This design starts as a 113-residue nanobody set against a tetratricopeptide TPR_2 repeat protein from Chthoniobacter flavus. All structures and outcomes here are computed, so "better" and "worse" describe a predicted interface and never a measured affinity.

Target sequence: MRLAPEASLGWLILGIVQYDRTRYDNALASLAQAAVLDPRNAMVHQYLGVTIGQKGWYSGAEDEMRKAIELDPSYAQAHFNLAVFYLQRNPPAVELARRHYERALELGAAPDPDVEKSLTPPKQ

Starting nanobody: DVQLQASGGGSVQAGGSLRLSCVASQNISRFLGLGWYRQVPGSQRERVALIANDLTDYAGSVEGRFTISRDNAKNSIYLQMNNLKPEDSAVYYCRAIGFNKYWGQGTQVTVSS

Structure prediction before any mutation:
């Protein structure tokens, strides 16, 4: 048996594969196990958040992304994903999304035209 | 939306090497995972390699012989295939995994004994 962080990576891989196959309930179970075995792994929390978001549970998805950012404040992908989830709110939390999107860009994420369109008000 | 264009396939003798490339129309840093799959006629596509941030994983049949990598600046992922065997012959597809999921067009790899 490998050390707990290495076992966590096995569950993370399985979760990603299950996510890829659209088995989101299975992916959640695997990623939850990865989080139990290595709760301070920001990557695990990001994948949890995205998978929760696929089920439409956006508040939980936001919580997991904030947890990933708390564990790794320079995690560009987690800032980007949090911005996307803020835009999924009804109404969209545009200014919160903008702050995290701009942070993601500062951290090396590439611009995303779809996100930028959602952040830009229409011209009159 | 996102387009993935795979290239680098061809015919080689057993023991040879090939390098597959896949270029994305959008920045690959936005994807949660990137990978290579392969398919022989009559079978489902099988995962060959996966890269998620710095985490890599390989099918047991290719471990030690294949290496997945990416170059974010070129929006590209690669599969270096060494010590090729006839059972590696297949159509190889790149895969991008984000909130949405995308397949590339296949590139044929043929390994003769």

Residues are numbered sequentially along each chain, with no antibody scheme. The nanobody lies across a mostly helical surface. In CDR1, L32 rests against the target's Y47 and V50, and R30 forms a salt bridge with target D112. CDR2 covers a hydrophobic patch made of the target's L9, L12, I13, I16 and M43. CDR3 runs past target Y19, D20 and Q54, with R95 and the framework's Y37 both bonding to D20. Each mutant is built on, and compared with, the best design so far, which we call the template.

The interaction made by the L32I/I97S mutant is predicted to gain strength over the starting design. I32 keeps leucine's contacts, including a backbone hydrogen bond to target Y47, and also reaches Q46 and Q77. In CDR3, I97 lay against target Y19 and D20, whereas S97 hydrogen-bonds to D20. A hydroxyl is a more natural neighbor for a carboxylate than a hydrocarbon is, though this pair alone cannot tell us which substitution matters. Both are carried forward.

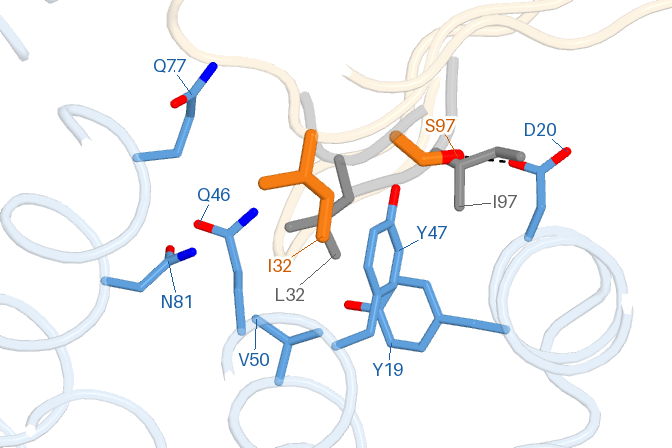
L32I/I97S near target Y19, D20, Y47 and V50, with old side chains in gray, new ones in orange and target residues in blue. Here and below, any dashes link polar atoms that lie close in one sampled model; some don't hold up in repeat predictions, and the text doesn't count them.

Our model suggests that F99W does not noticeably affect recognition of the target. Like the phenylalanine, the tryptophan lies against target G53, Q54 and F85 and hydrogen-bonds to Q54 through its backbone, although it loses touch with V50. This site seems to accept either aromatic ring. The template keeps F99.

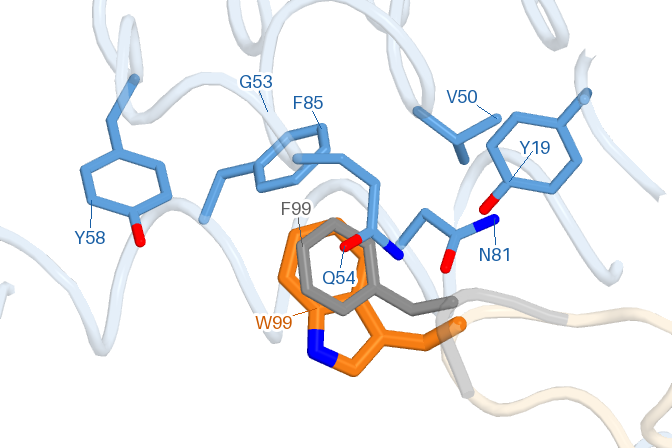
F99W beside target V50, G53, Q54 and F85.

Here's what R30K/S97G does to this binder: it sharply lowers predicted affinity. The mutant has no reliable pose, so there are no new contacts to read. Lysine keeps the charge that paired with target D112, but glycine removes the hydroxyl that bonded to D20 and may loosen CDR3. Either change could be responsible.

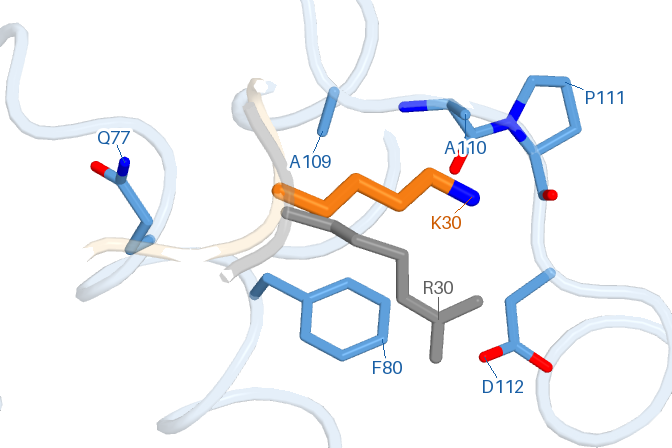
R30K, laid onto the earlier design's pose, near target F80, A110 and D112.

The modelled interaction of I32T/R95P loses a great deal of strength against the template, and again no trustworthy pose emerges. Threonine puts a smaller, polar group where I32 met target Y47 and V50. Proline cannot replace R95's salt bridge to target D20, and it may distort the strand leading into CDR3.

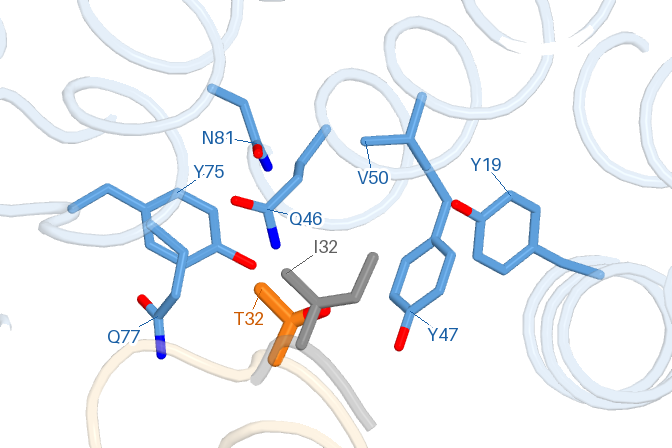
I32T, laid onto the earlier design's pose, near target Q46, Y47, V50 and Q77.

Our model suggests that F31Y/G98N leaves recognition about where it was. F31 only grazed target Q77, while Y31 makes a backbone hydrogen bond to it. N98 preserves glycine's backbone bond to target Y19 and adds a hydrogen bond to N81. New polar contacts need not pay, perhaps because those groups must give up bonds to water. The template is unchanged.

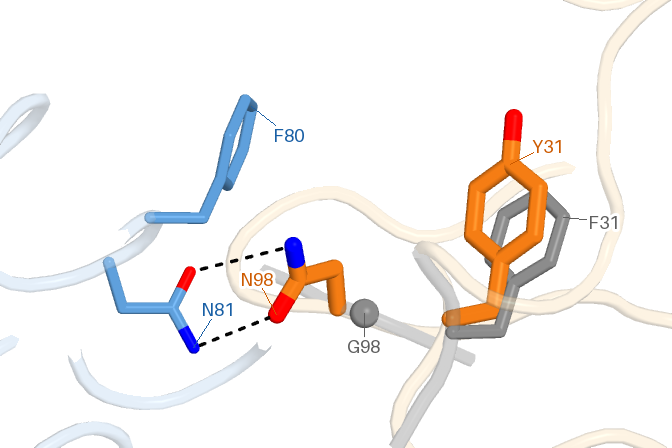
F31Y/G98N with target F80 and N81.

Reverting with I32L keeps predicted affinity essentially unchanged. Leucine meets the same target residues as isoleucine here, Q46, Y47, V50 and Q77, and retains the backbone bond to Y47. Since this mutant is simply the starting design plus I97S, it points to the serine as the source of the earlier gain. The template keeps I32.

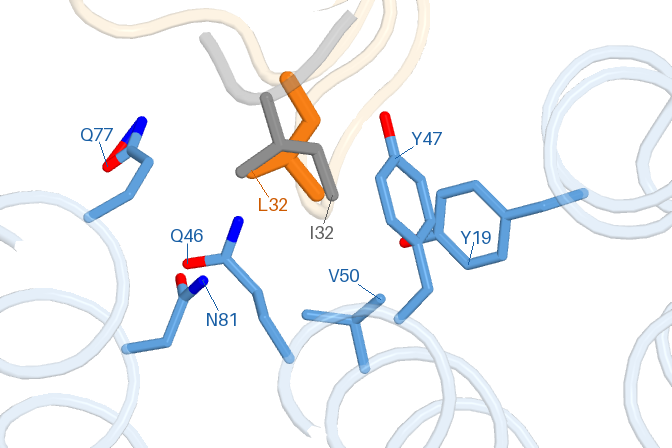
I32L among target Q46, Y47, V50 and Q77.

The G33S/K101R mutant is predicted to bind far more weakly than the template. G33 just brushed target Y47, and S33 comes near I16, D20 and Y47 without engaging them firmly. R101 still hydrogen-bonds to target Y19 and Y24, but gives up lysine's packing against Y19, D20 and T22. Elsewhere, the binder's L55 leaves target L9. These modest shifts do not fully explain so large a drop.

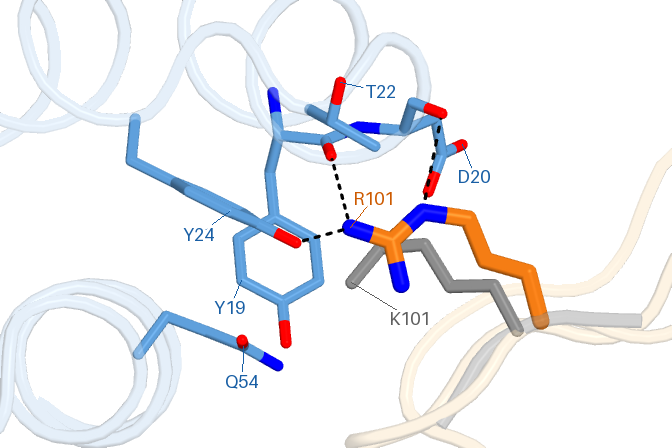
K101R near target Y19, D20, T22 and Y24.

Our model suggests that G33N/F99W enhances recognition of the target. Where glycine offered almost nothing, N33 nestles against target I16 and hydrogen-bonds to D20 and Y47. W99 sits against G53, Q54 and F85, as it did before. F99W alone made little difference on this same template, so the asparagine is the likely contributor, its amide apparently able to bridge an acid and a tyrosine. This mutant becomes the template, with both substitutions.

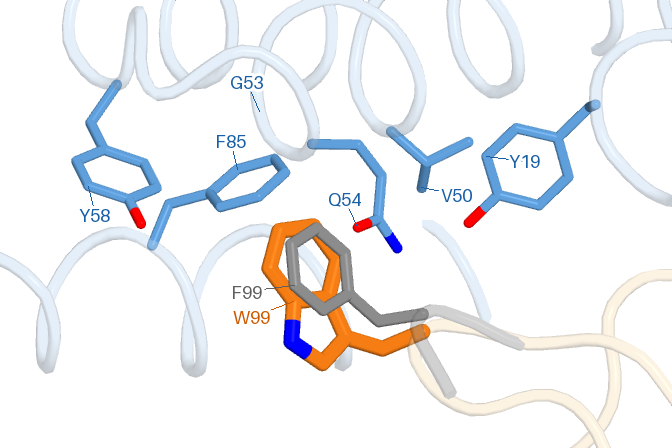
F99W among target G53, Q54, Y58 and F85.

With A52R/D57A, expected affinity falls steeply and the model finds no convincing pose. In the template, these CDR2 residues touch target M43 and I13, respectively. A long, charged arginine may fit poorly where alanine met that hydrophobic surface, but the shortened side chain at 57 could also matter.

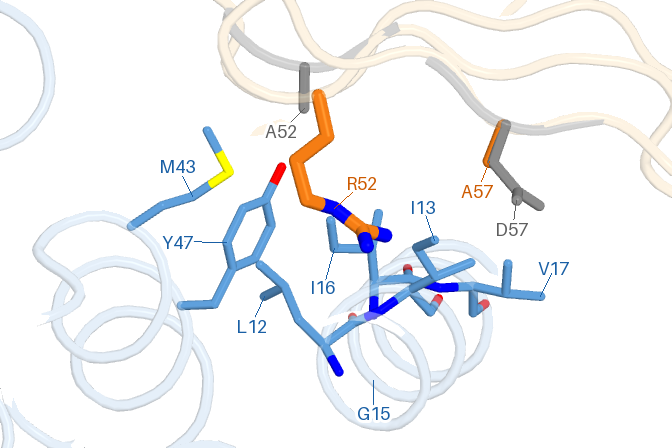
A52R/D57A, laid onto the earlier design's pose, near target I13, I16, M43 and Y47.

The interaction made by I32V/A52S is computed to be much weaker than the template's. V32 keeps target Y47 and V50 and touches Y19, but no longer reaches Q46 or Q77. S52 trades alanine's contact with M43 for packing against I16 and a hydrogen bond to Y47. Meanwhile, the binder's N33 loses its hydrogen bond to D20 and bonds to the backbone of I16 instead. Small substitutions may be costly when they disturb a well-placed neighbor.

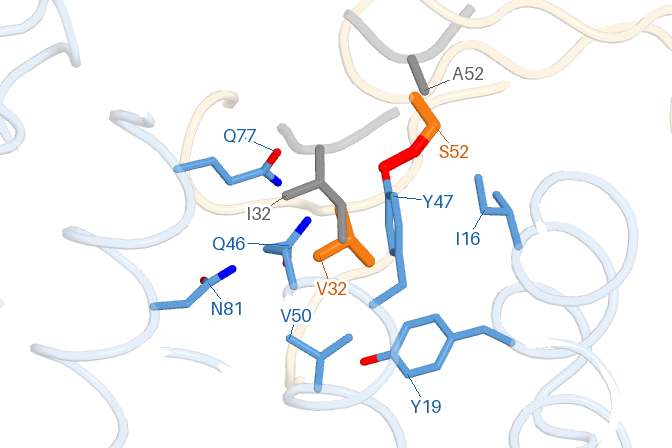
I32V/A52S near target I16, Q46, Y47 and Q77.

Our model suggests that F31M/G98S has no real effect on recognition. Methionine only skims target Q77, as phenylalanine did, and S98 maintains the backbone bond to target Y19. As with F31Y/G98N, these side chains seem to have some latitude, plausibly because the main contacts run through the backbone. Neither substitution is kept.

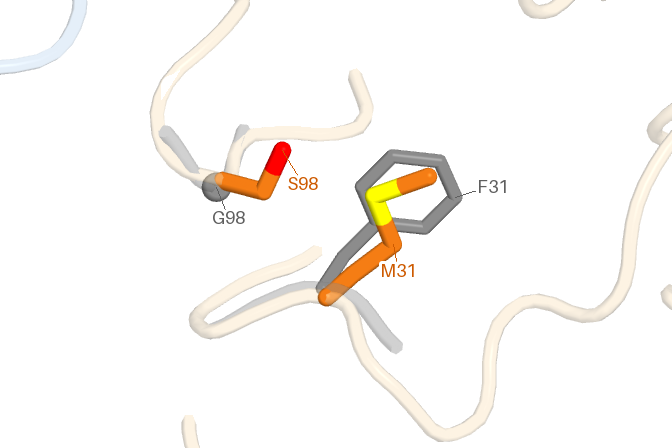
F31M/G98S, with no target residue close enough to be drawn.

Here's what S29Q/F31S does: it lowers predicted affinity by a wide margin. Q29, like the serine it replaces, stays at the fringe of target Q77 and G108 to A110, while S31 gains a backbone hydrogen bond to Q77. The contacts do not explain the loss. One possibility is that CDR1 needs a bulky residue at 31 to hold its shape, which phenylalanine, tyrosine and methionine all supply.

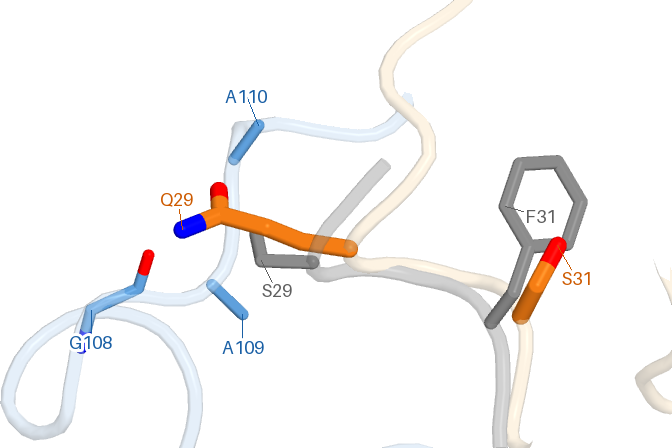
S29Q/F31S near target G108, A109 and A110.

The K101E mutant loses predicted strength against the template. Lysine lay along target Y19, D20, T22 and Y24 and hydrogen-bonded to Y24, whereas glutamate makes no lasting contact. The binder's N33 also loses its hold on I16 and D20, although R95 regains a salt bridge to D20. This lone substitution shows that position 101 matters, probably because a negative charge is unwelcome beside the target's aspartate.

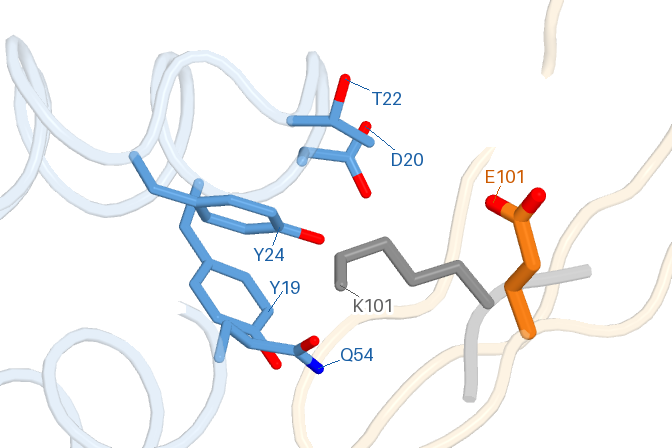
K101E near target Y19, D20, T22 and Y24.

Our model suggests that L55R/S97A severely hinders recognition, and the nanobody settles into a different pose. L55 had covered target L9, L12 and I13, but R55 ends up near the target's C-terminus, bonding to the backbone of K117 and touching T120 and P122. A97, lacking the hydroxyl that held D20, lies against D114. The pair takes away both a hydrophobic contact and a polar one, and either loss might unseat the binder.

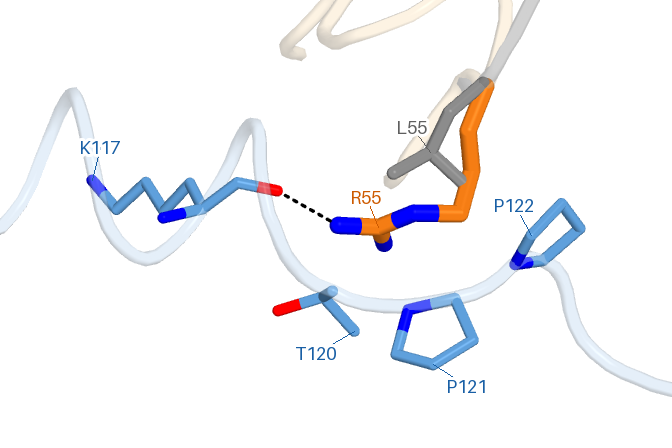
L55R, with the old binder laid onto the new pose, near target K117, T120 and P122.

R30S/L55F lowers the binder's expected affinity. S30 gives up the salt bridge to target D112 and comes only faintly into contact with Q77. F55 stays on the hydrophobic patch, keeping L9 and I13 while exchanging L12 for M43, and the binder's N33 slips off I16. The cost could come from the short serine, the larger ring or both.

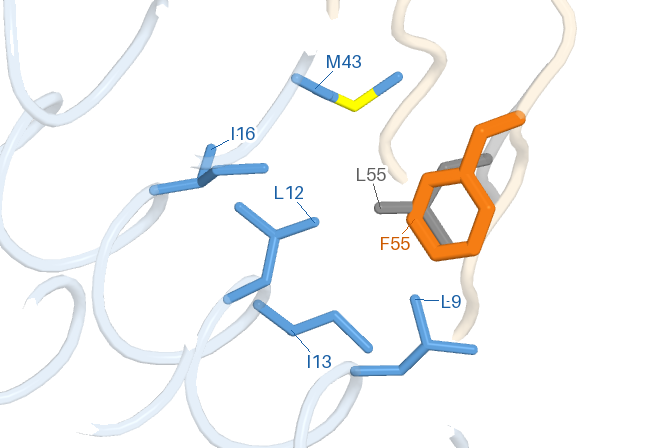
L55F among target L9, L12, I13 and M43.

The interaction made by R30N is predicted to gain strength over the template. This mutant also gives up the salt bridge to target D112, but N30 tucks against F80 and A110 and hydrogen-bonds to the backbone of A110. Elsewhere, the binder's N53 gains a hydrogen bond to Q77, and W99 reaches V84. A compact amide that fits this loop appears to be worth more than a long, flexible side chain making an ion pair. R30N is kept.

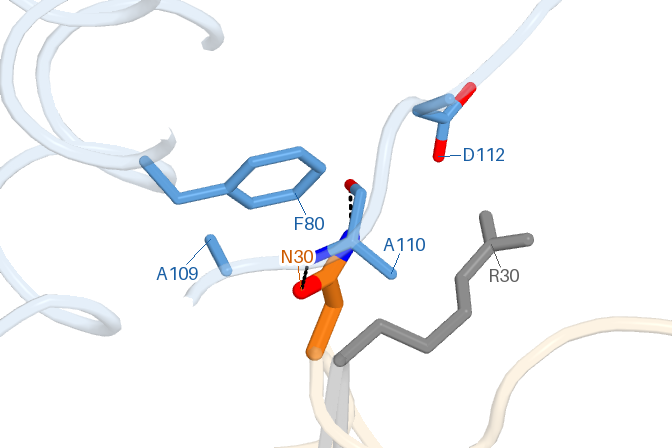
R30N near target F80, A109, A110 and D112.

That makes R30N/L32I/G33N/I97S/F99W the best design overall, with a confidently modelled interface and predicted binding far better than at the start.

Final nanobody: DVQLQASGGGSVQAGGSLRLSCVASQNISNFINLGWYRQVPGSQRERVALIANDLTDYAGSVEGRFTISRDNAKNSIYLQMNNLKPEDSAVYYCRASGWNKYWGQGTQVTVSS

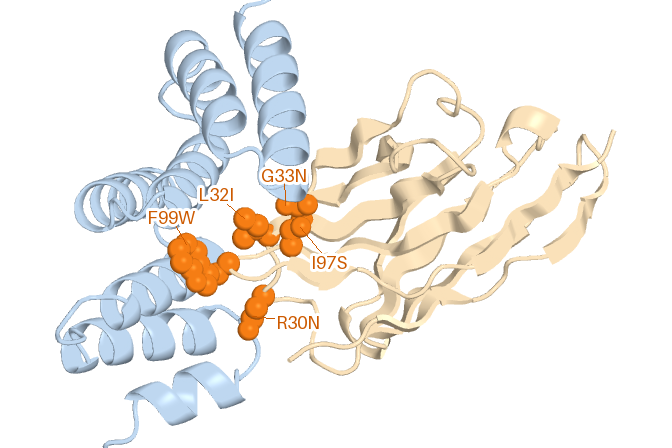
The final complex, with the target in pale blue, the binder in pale orange and side chains that differ from the start as orange spheres.

So what does this target want? Above all, the predictions favor hydrogen-bonding partners around its D20: serine at binder position 97 and asparagine at 33, alongside the original Y37 and R95. They favor lysine at 101, against target Y19 and Y24, and asparagine at 30, against F80 and A110. Around these polar contacts, the better models have leucine or isoleucine at 32 for target Y47 and V50, phenylalanine or tryptophan at 99 for G53, Q54 and F85, and alanine at 52 and leucine at 55 facing the hydrophobic patch. Positions 31 and 98 allow some variety, though 31 may need to stay bulky.

The clearest thing to avoid is an acid at 101. The predictions also disfavor mutants that shrink 32, strip the hydroxyl from 97, put proline at 95 or bring arginine to the hydrophobic patch at 52 or 55. Each of those came paired with another substitution, so they are warnings about combinations, with the individual costs still unknown.